The target is a homing endonuclease LAGLIDADG domain-containing protein from Candidatus Wolfebacteria.

Target sequence: MGSHCGKKRKPLTKTQALKIHAKGRASTRYHFVLTREDIRTLVRMIQDGKGRFIEKQSNRVTRWSVEYCDITWNLVYDKIRHTLITCLPLKKE

Starting minibinder: FKYIVKIIKSLSINQLRILKRITKRIIRIAEKNGDYDALEFFTKIWAITYVTLIDKGGIDDDDDD

Modelled complex:
Amino acid sequence: MGSHCGKKRKPLTKTQALKIHAKGRASTRYHFVLTREDIRTLVRMIQDGKGRFIEKQSNRVTRWSVEYCDITWNLVYDKIRHTLITCLPLKKE
Amino acid sequence: FKYIVKIIKSLSINQLRILKRITKRIIRIAEKNGDYDALEFFTKIWAITYVTLIDKGGIDDDDDD
């Protein structure tokens, strides 16, 4: 029923790697290599209220749950820079 | 946790870089051990440390994996 979002590797620009470098590690936890477009989609979903707010970690850093590509993403979002900081693994299993 | 955030925000750039490195190492160990509670907790600390570094202008290329 779901599509296969398998492991993929692509060259990244230095700016993209620099700004969201930790997402590469988080993508390994989800077995999904996030592209720039994937990150943009996830950020848009959070901004559009399509994500599910979990908690406020600070005045700036929030945590969200977003369903994307048949995966439930636990995302750490910077609401000042409007970018993803990292992904947390799911606690179950 | 709110108390920890206040401490992190009061740290110098050099102290923040050290904390970022330490938390990354703890996260790596927790992941290997399957200790998800520790992984979650220290990832929160790492994220706050990272954005605090950005706010203080201490951003580097993040070459220290």

All structures and outcomes here are computational predictions, untested by experiment.

## Step 1: W46H and D62S

The starting design is the first baseline. Its W46, on helix 3, rests against target H21, I85 and T86, while loop residue D62 grazes target L18. What do W46H and D62S do together?

Result: Predicted affinity falls sharply, and the baseline stays. No reliable pose emerges. Losing tryptophan's broad ring is the likelier cause, though the substitutions are not separated here.

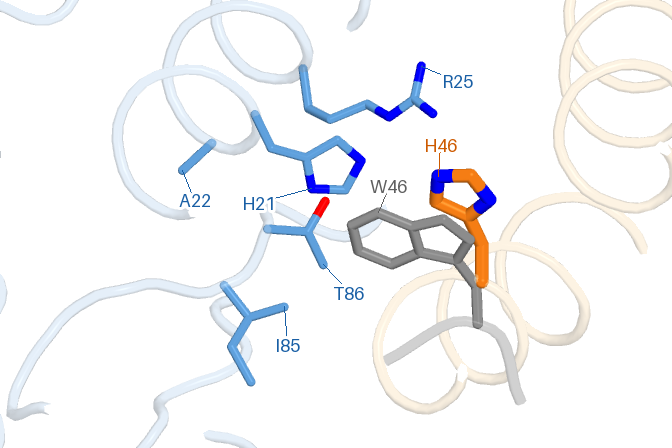
W46H beside target H21, I85 and T86, with the old side chain gray, the new one orange and target residues blue. Only one of the repeated predictions is pictured each time, with dashes for its possible hydrogen bonds; the text counts only contacts that most of the models share.

## Step 2: F1M, E40L and D55E

The binder's terminal F1 brushes target Q57. On helix 3, E40 forms a salt bridge with target R63, and D55 with target R60. How do F1M, E40L and D55E fare?

Result: They are predicted to strengthen binding and become the baseline. M1 still only brushes Q57, L40 packs against target L88, and binder E55 bridges to target R60 and R81. Binder Y36 gains packing and a backbone hydrogen bond with target P89, while I54 leaves target R81. Glutamate's reach and leucine's nonpolar surface may both help.

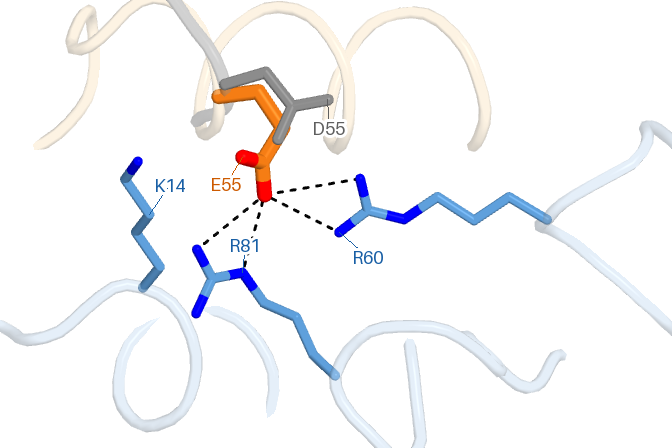
D55E with target K14, R60 and R81, the old binder laid onto the new pose.

## Step 3: Y36D and E55D

On binder helix 3, Y36 hydrogen-bonds to target N74 and the P89 backbone and lies along P89, L90 and K91. Binder E55 pairs with target R60 and R81. What follows from Y36D and E55D?

Result: Predicted affinity falls, so neither is kept. The binder cannot be placed with confidence. Aspartate may be too short at either site, and it cannot supply tyrosine's ring.

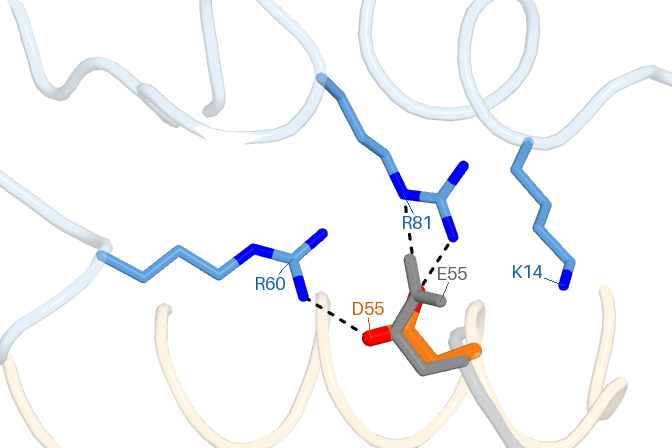
Binder E55D near target K14, R60 and R81.

## Step 4: Y50F

Binder Y50, on helix 3, sits against target L18 and H21 and hydrogen-bonds to the backbone of target A17. What happens when Y50F removes its hydroxyl?

Result: Predicted affinity rises greatly, and Y50F joins the baseline. The ring now packs against A17 as well as L18 and H21. Burying a hydroxyl costs its interactions with water, and the hydrogen bond probably does not repay that cost here.

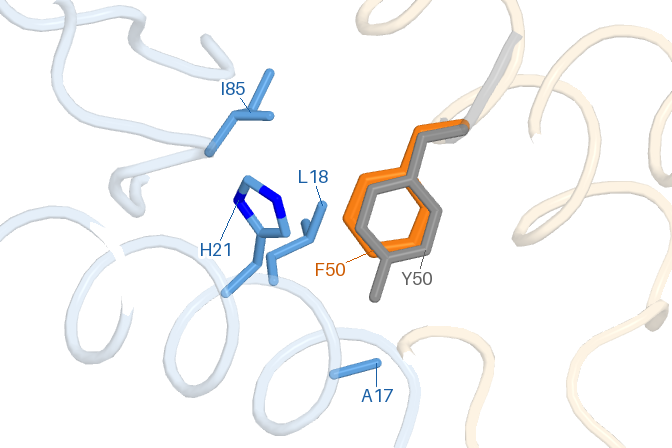
Y50F among target A17, L18, H21 and I85.

## Step 5: I27E, W46S and F50E

Binder I27, on helix 2, skims target R29. Binder W46 covers target H21, I85 and T86, and F50 covers target A17, L18 and H21. How does the interface respond to I27E, W46S and F50E?

Result: The combination is predicted to weaken binding severely and is dropped. There is no dependable pose. Removing both rings around H21 plausibly dismantles the central packing, but no single substitution can be blamed.

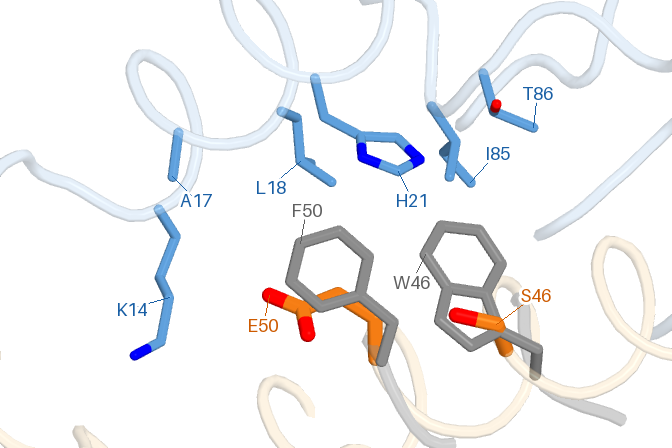
F50E and W46S with target A17, L18, H21, I85 and T86.

## Step 6: A47T, F50L and I54M

Along binder helix 3, A47 lightly touches target Q57, V61, V76 and I85, F50 meets target A17, L18 and H21, and I54 leans on target K14 and L18. What comes of A47T, F50L and I54M?

Result: Predicted affinity falls, leaving the baseline in place. T47 packs against V61 and I85, and M54 adds target R81 and a backbone hydrogen bond to K14. However, L50 keeps only L18, and binder W46 loses target T86. The lost aromatic packing may outweigh the gains.

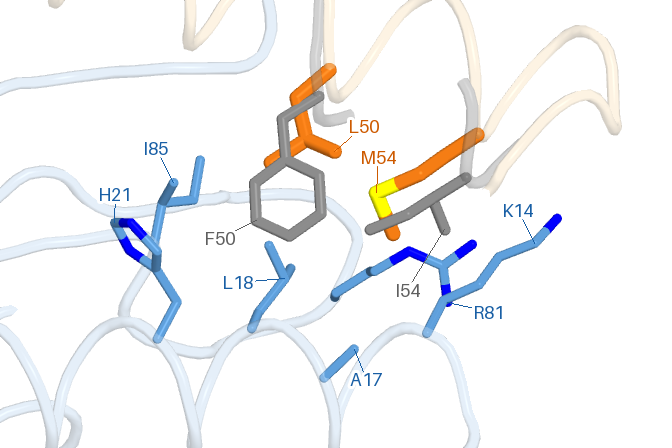
I54M and F50L beside target K14, A17, L18, H21 and R81.

## Step 7: A47L

Binder A47 only just reaches target Q57, V61, V76 and I85. What does the larger side chain of A47L do?

Result: Predicted affinity drops steeply, and alanine stays. The model finds no convincing pose. Light contact need not mean ample room, and leucine may push the helix off the target's strands.

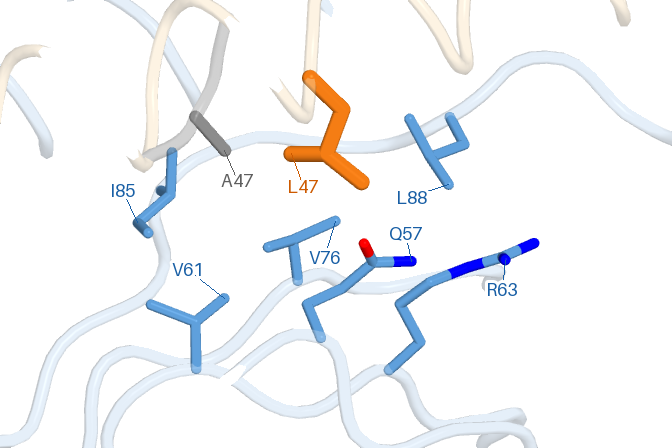
A47L facing target Q57, V61, V76 and I85.

## Step 8: I59T

In the binder loop after helix 3, I59 makes glancing contact with target L12 and K14. Does I59T matter?

Result: Predicted affinity is essentially unchanged, and the baseline keeps I59. T59 has no lasting target contact, suggesting that this position contributes little.

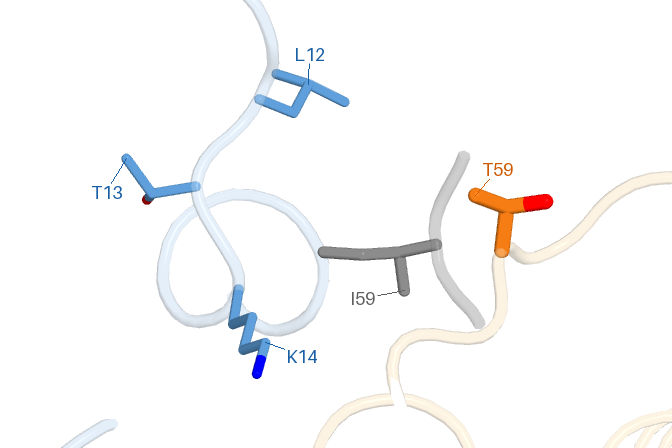
I59T near target L12, T13 and K14.

## Step 9: E31V

On binder helix 2, E31 lies against target R29 and forms a salt bridge with it. What is the effect of the uncharged E31V?

Result: It is predicted to weaken binding and is set aside. V31 scarcely reaches R29, and binder L39 replaces L40 against target L88. The missing charge pair is the likely cost.

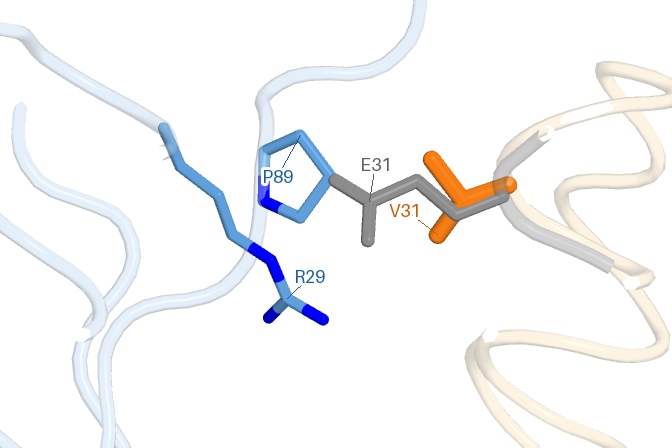
E31V with target R29 and P89.

## Step 10: M1F, Y36T and I54T

Binder M1 grazes target Q57, Y36 engages target N74 and P89 through K91, and I54 rests on target K14 and L18. Where do M1F, Y36T and I54T lead?

Result: Predicted affinity falls a long way, and none is retained. The pose is too uncertain to read. Threonine offers less packing surface at both 36 and 54, so either loss could be responsible.

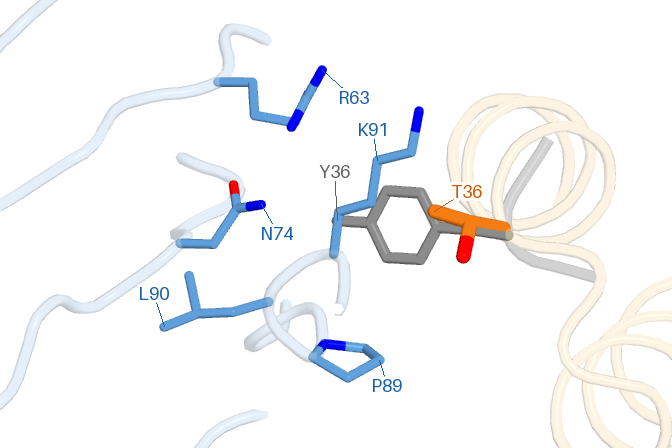
Y36T near target N74, P89, L90 and K91, the variant laid onto the earlier design's pose.

## Step 11: W46H

Binder W46 still lies across target H21, I85 and T86. What does W46H do on its own?

Result: It is predicted to weaken binding greatly, so tryptophan remains. Again no reliable pose appears, this time without D62S. A smaller, more polar ring apparently cannot stand in for tryptophan.

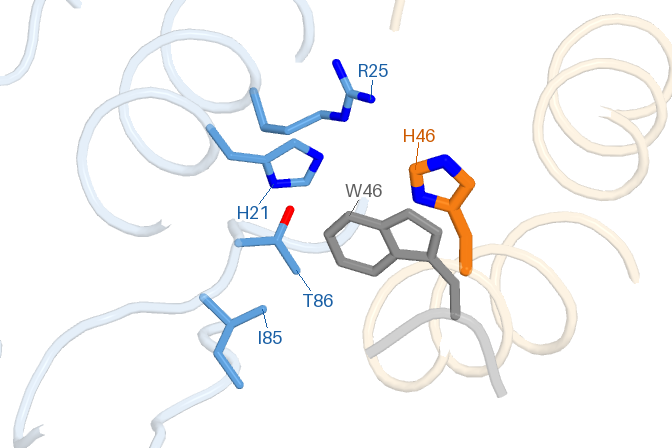
W46H alongside target H21, R25, I85 and T86.

## Step 12: K9E and A47T

Binder K9, on helix 1, has no persistent target contact, while A47 skims target Q57, V61, V76 and I85. How do K9E and A47T affect the prediction?

Result: Predicted affinity rises, and both enter the baseline. E9 makes no steady contact either, but T47 packs against V61 and I85. Binder I48 shifts from target S58 to V61, F50 gains target I85, and W46 loses target I85 and T86. Threonine may fill a space too tight for leucine, though K9E could also help through long-range attraction to this positively charged target.

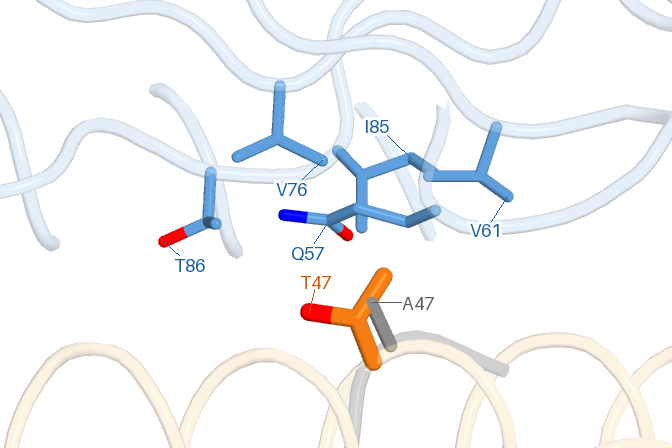
A47T among target Q57, V61, V76 and I85.

## Step 13: F50M

Binder F50 now contacts target L18, H21 and I85. What happens with the flexible, nonpolar side chain of F50M?

Result: A large fall in predicted affinity keeps F50 in the baseline. M50 reaches only L18, as leucine does in step 6. The site seems to need a flat ring as well as hydrophobicity.

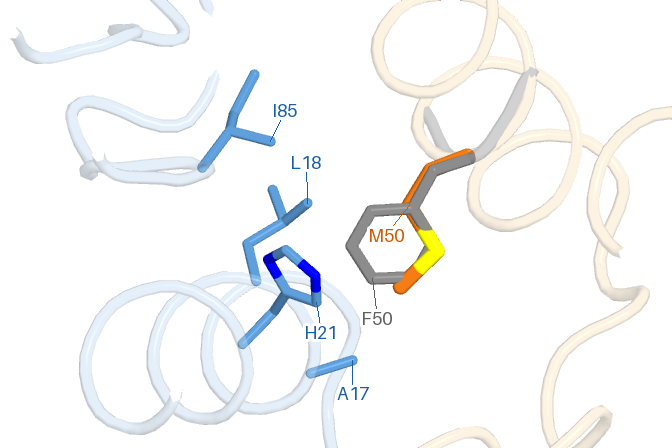
F50M beside target A17, L18, H21 and I85.

## Step 14: E55D

Binder E55 forms salt bridges with target K14, R60 and R81, packs against R60 and makes a backbone hydrogen bond to K14. How does the shorter acid of E55D compare?

Result: Predicted affinity falls, and glutamate stays. D55 still pairs with the arginines but loses K14 and the packing against R60, while binder F50 loses target I85. Glutamate's extra methylene probably lets it engage the whole basic cluster.

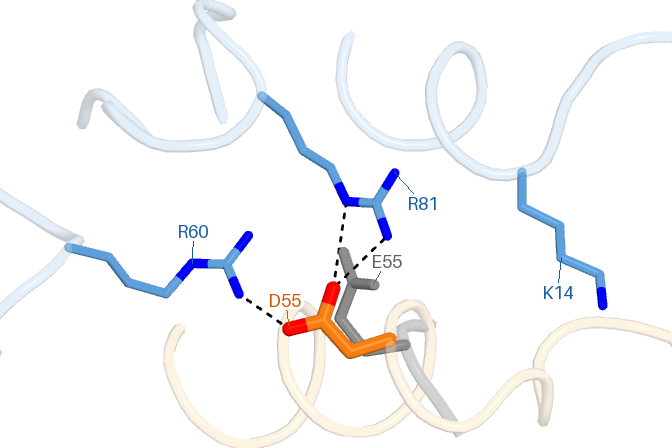
Binder E55D with target K14, R60 and R81.

## Step 15: I54E

Binder I54 lies against target K14 and L18, next to that cluster. What does another acid, I54E, bring?

Result: It is predicted to weaken binding substantially and is discarded. E54 does form salt bridges with target K14, R60 and R81, but it gives up L18. Binder E55 loses its bridge to K14, F50 leaves target H21, and V5 leaves target S58. The neighboring acids may compete for partners while nonpolar packing suffers.

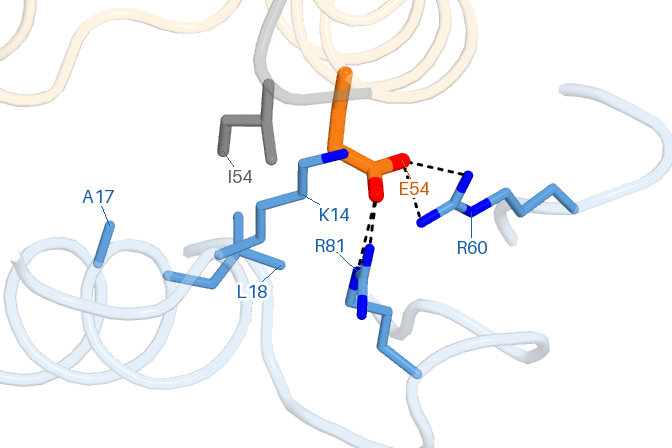
I54E among target K14, L18, R60 and R81.

## Step 16: T43S

On binder helix 3, T43 packs against target L88. What happens when T43S removes a methyl group?

Result: Predicted affinity rises, and T43S is carried forward. S43 only brushes L88, and binder Y36 stops packing against target P89. These contacts do not explain the gain.

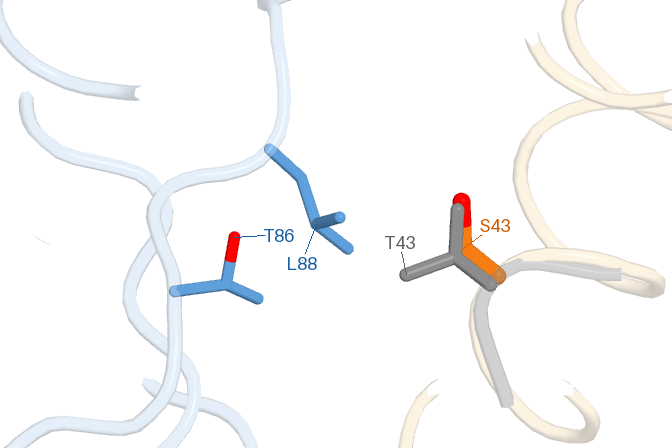
T43S near target T86 and L88.

## Step 17: T47W

Binder T47 sits against target I85. How does the large ring of T47W fare there?

Result: Predicted affinity falls heavily, and threonine stays. No trustworthy pose is found. As with leucine, the side chain is probably too bulky for the space.

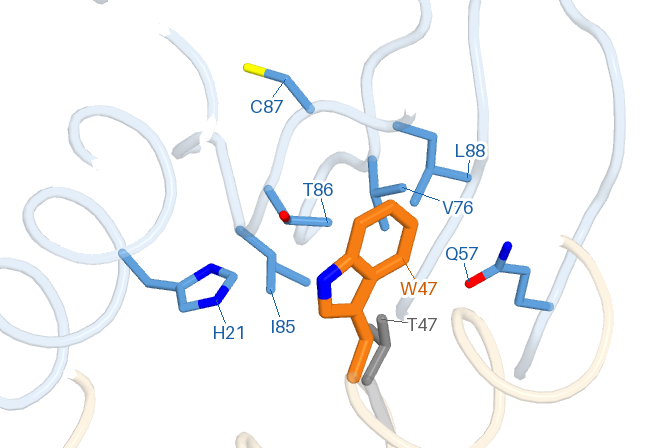
T47W with target H21, Q57, V76, I85 and L88, the variant laid onto the earlier design's pose.

## What the predictions favor

The best design is the baseline from step 16, carrying F1M, K9E, E40L, T43S, A47T, Y50F and D55E. Its interface is confidently modelled, and its predicted affinity is far above that of the start.

Final sequence: MKYIVKIIESLSINQLRILKRITKRIIRIAEKNGDYDALLFFSKIWTITFVTLIEKGGIDDDDDD

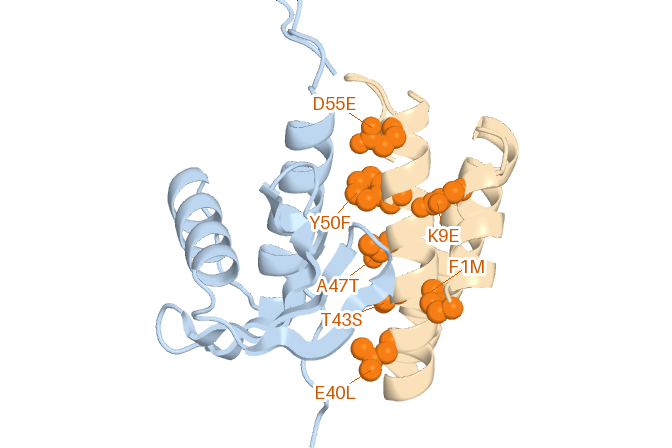
The whole final complex, with the target pale blue, the binder pale orange and side chains that differ from the start as orange spheres.

The predictions favor an interface carried by binder helix 3, with aromatic rings at its center: tryptophan at 46 against target H21, and phenylalanine at 50 against target L18, H21 and I85. Position 47 suits a small residue such as threonine or alanine, serine is preferred to threonine at 43, and isoleucine at 54 supplies nonpolar packing against target K14, A17 and L18.

Around this center, the predictions favor glutamate at binder 55 for target K14, R60 and R81, and at binder 31 for target R29. Tyrosine at binder 36, hydrogen-bonded to target N74 and the P89 backbone, also appears useful, although it is only ever replaced alongside other substitutions.

They disfavor smaller side chains at 46, a hydroxyl or loss of the ring at 50, bulk at 47, a shorter acid at 55 and loss of the charge at 31. They also disfavor an acid at 54, even though it forms new salt bridges.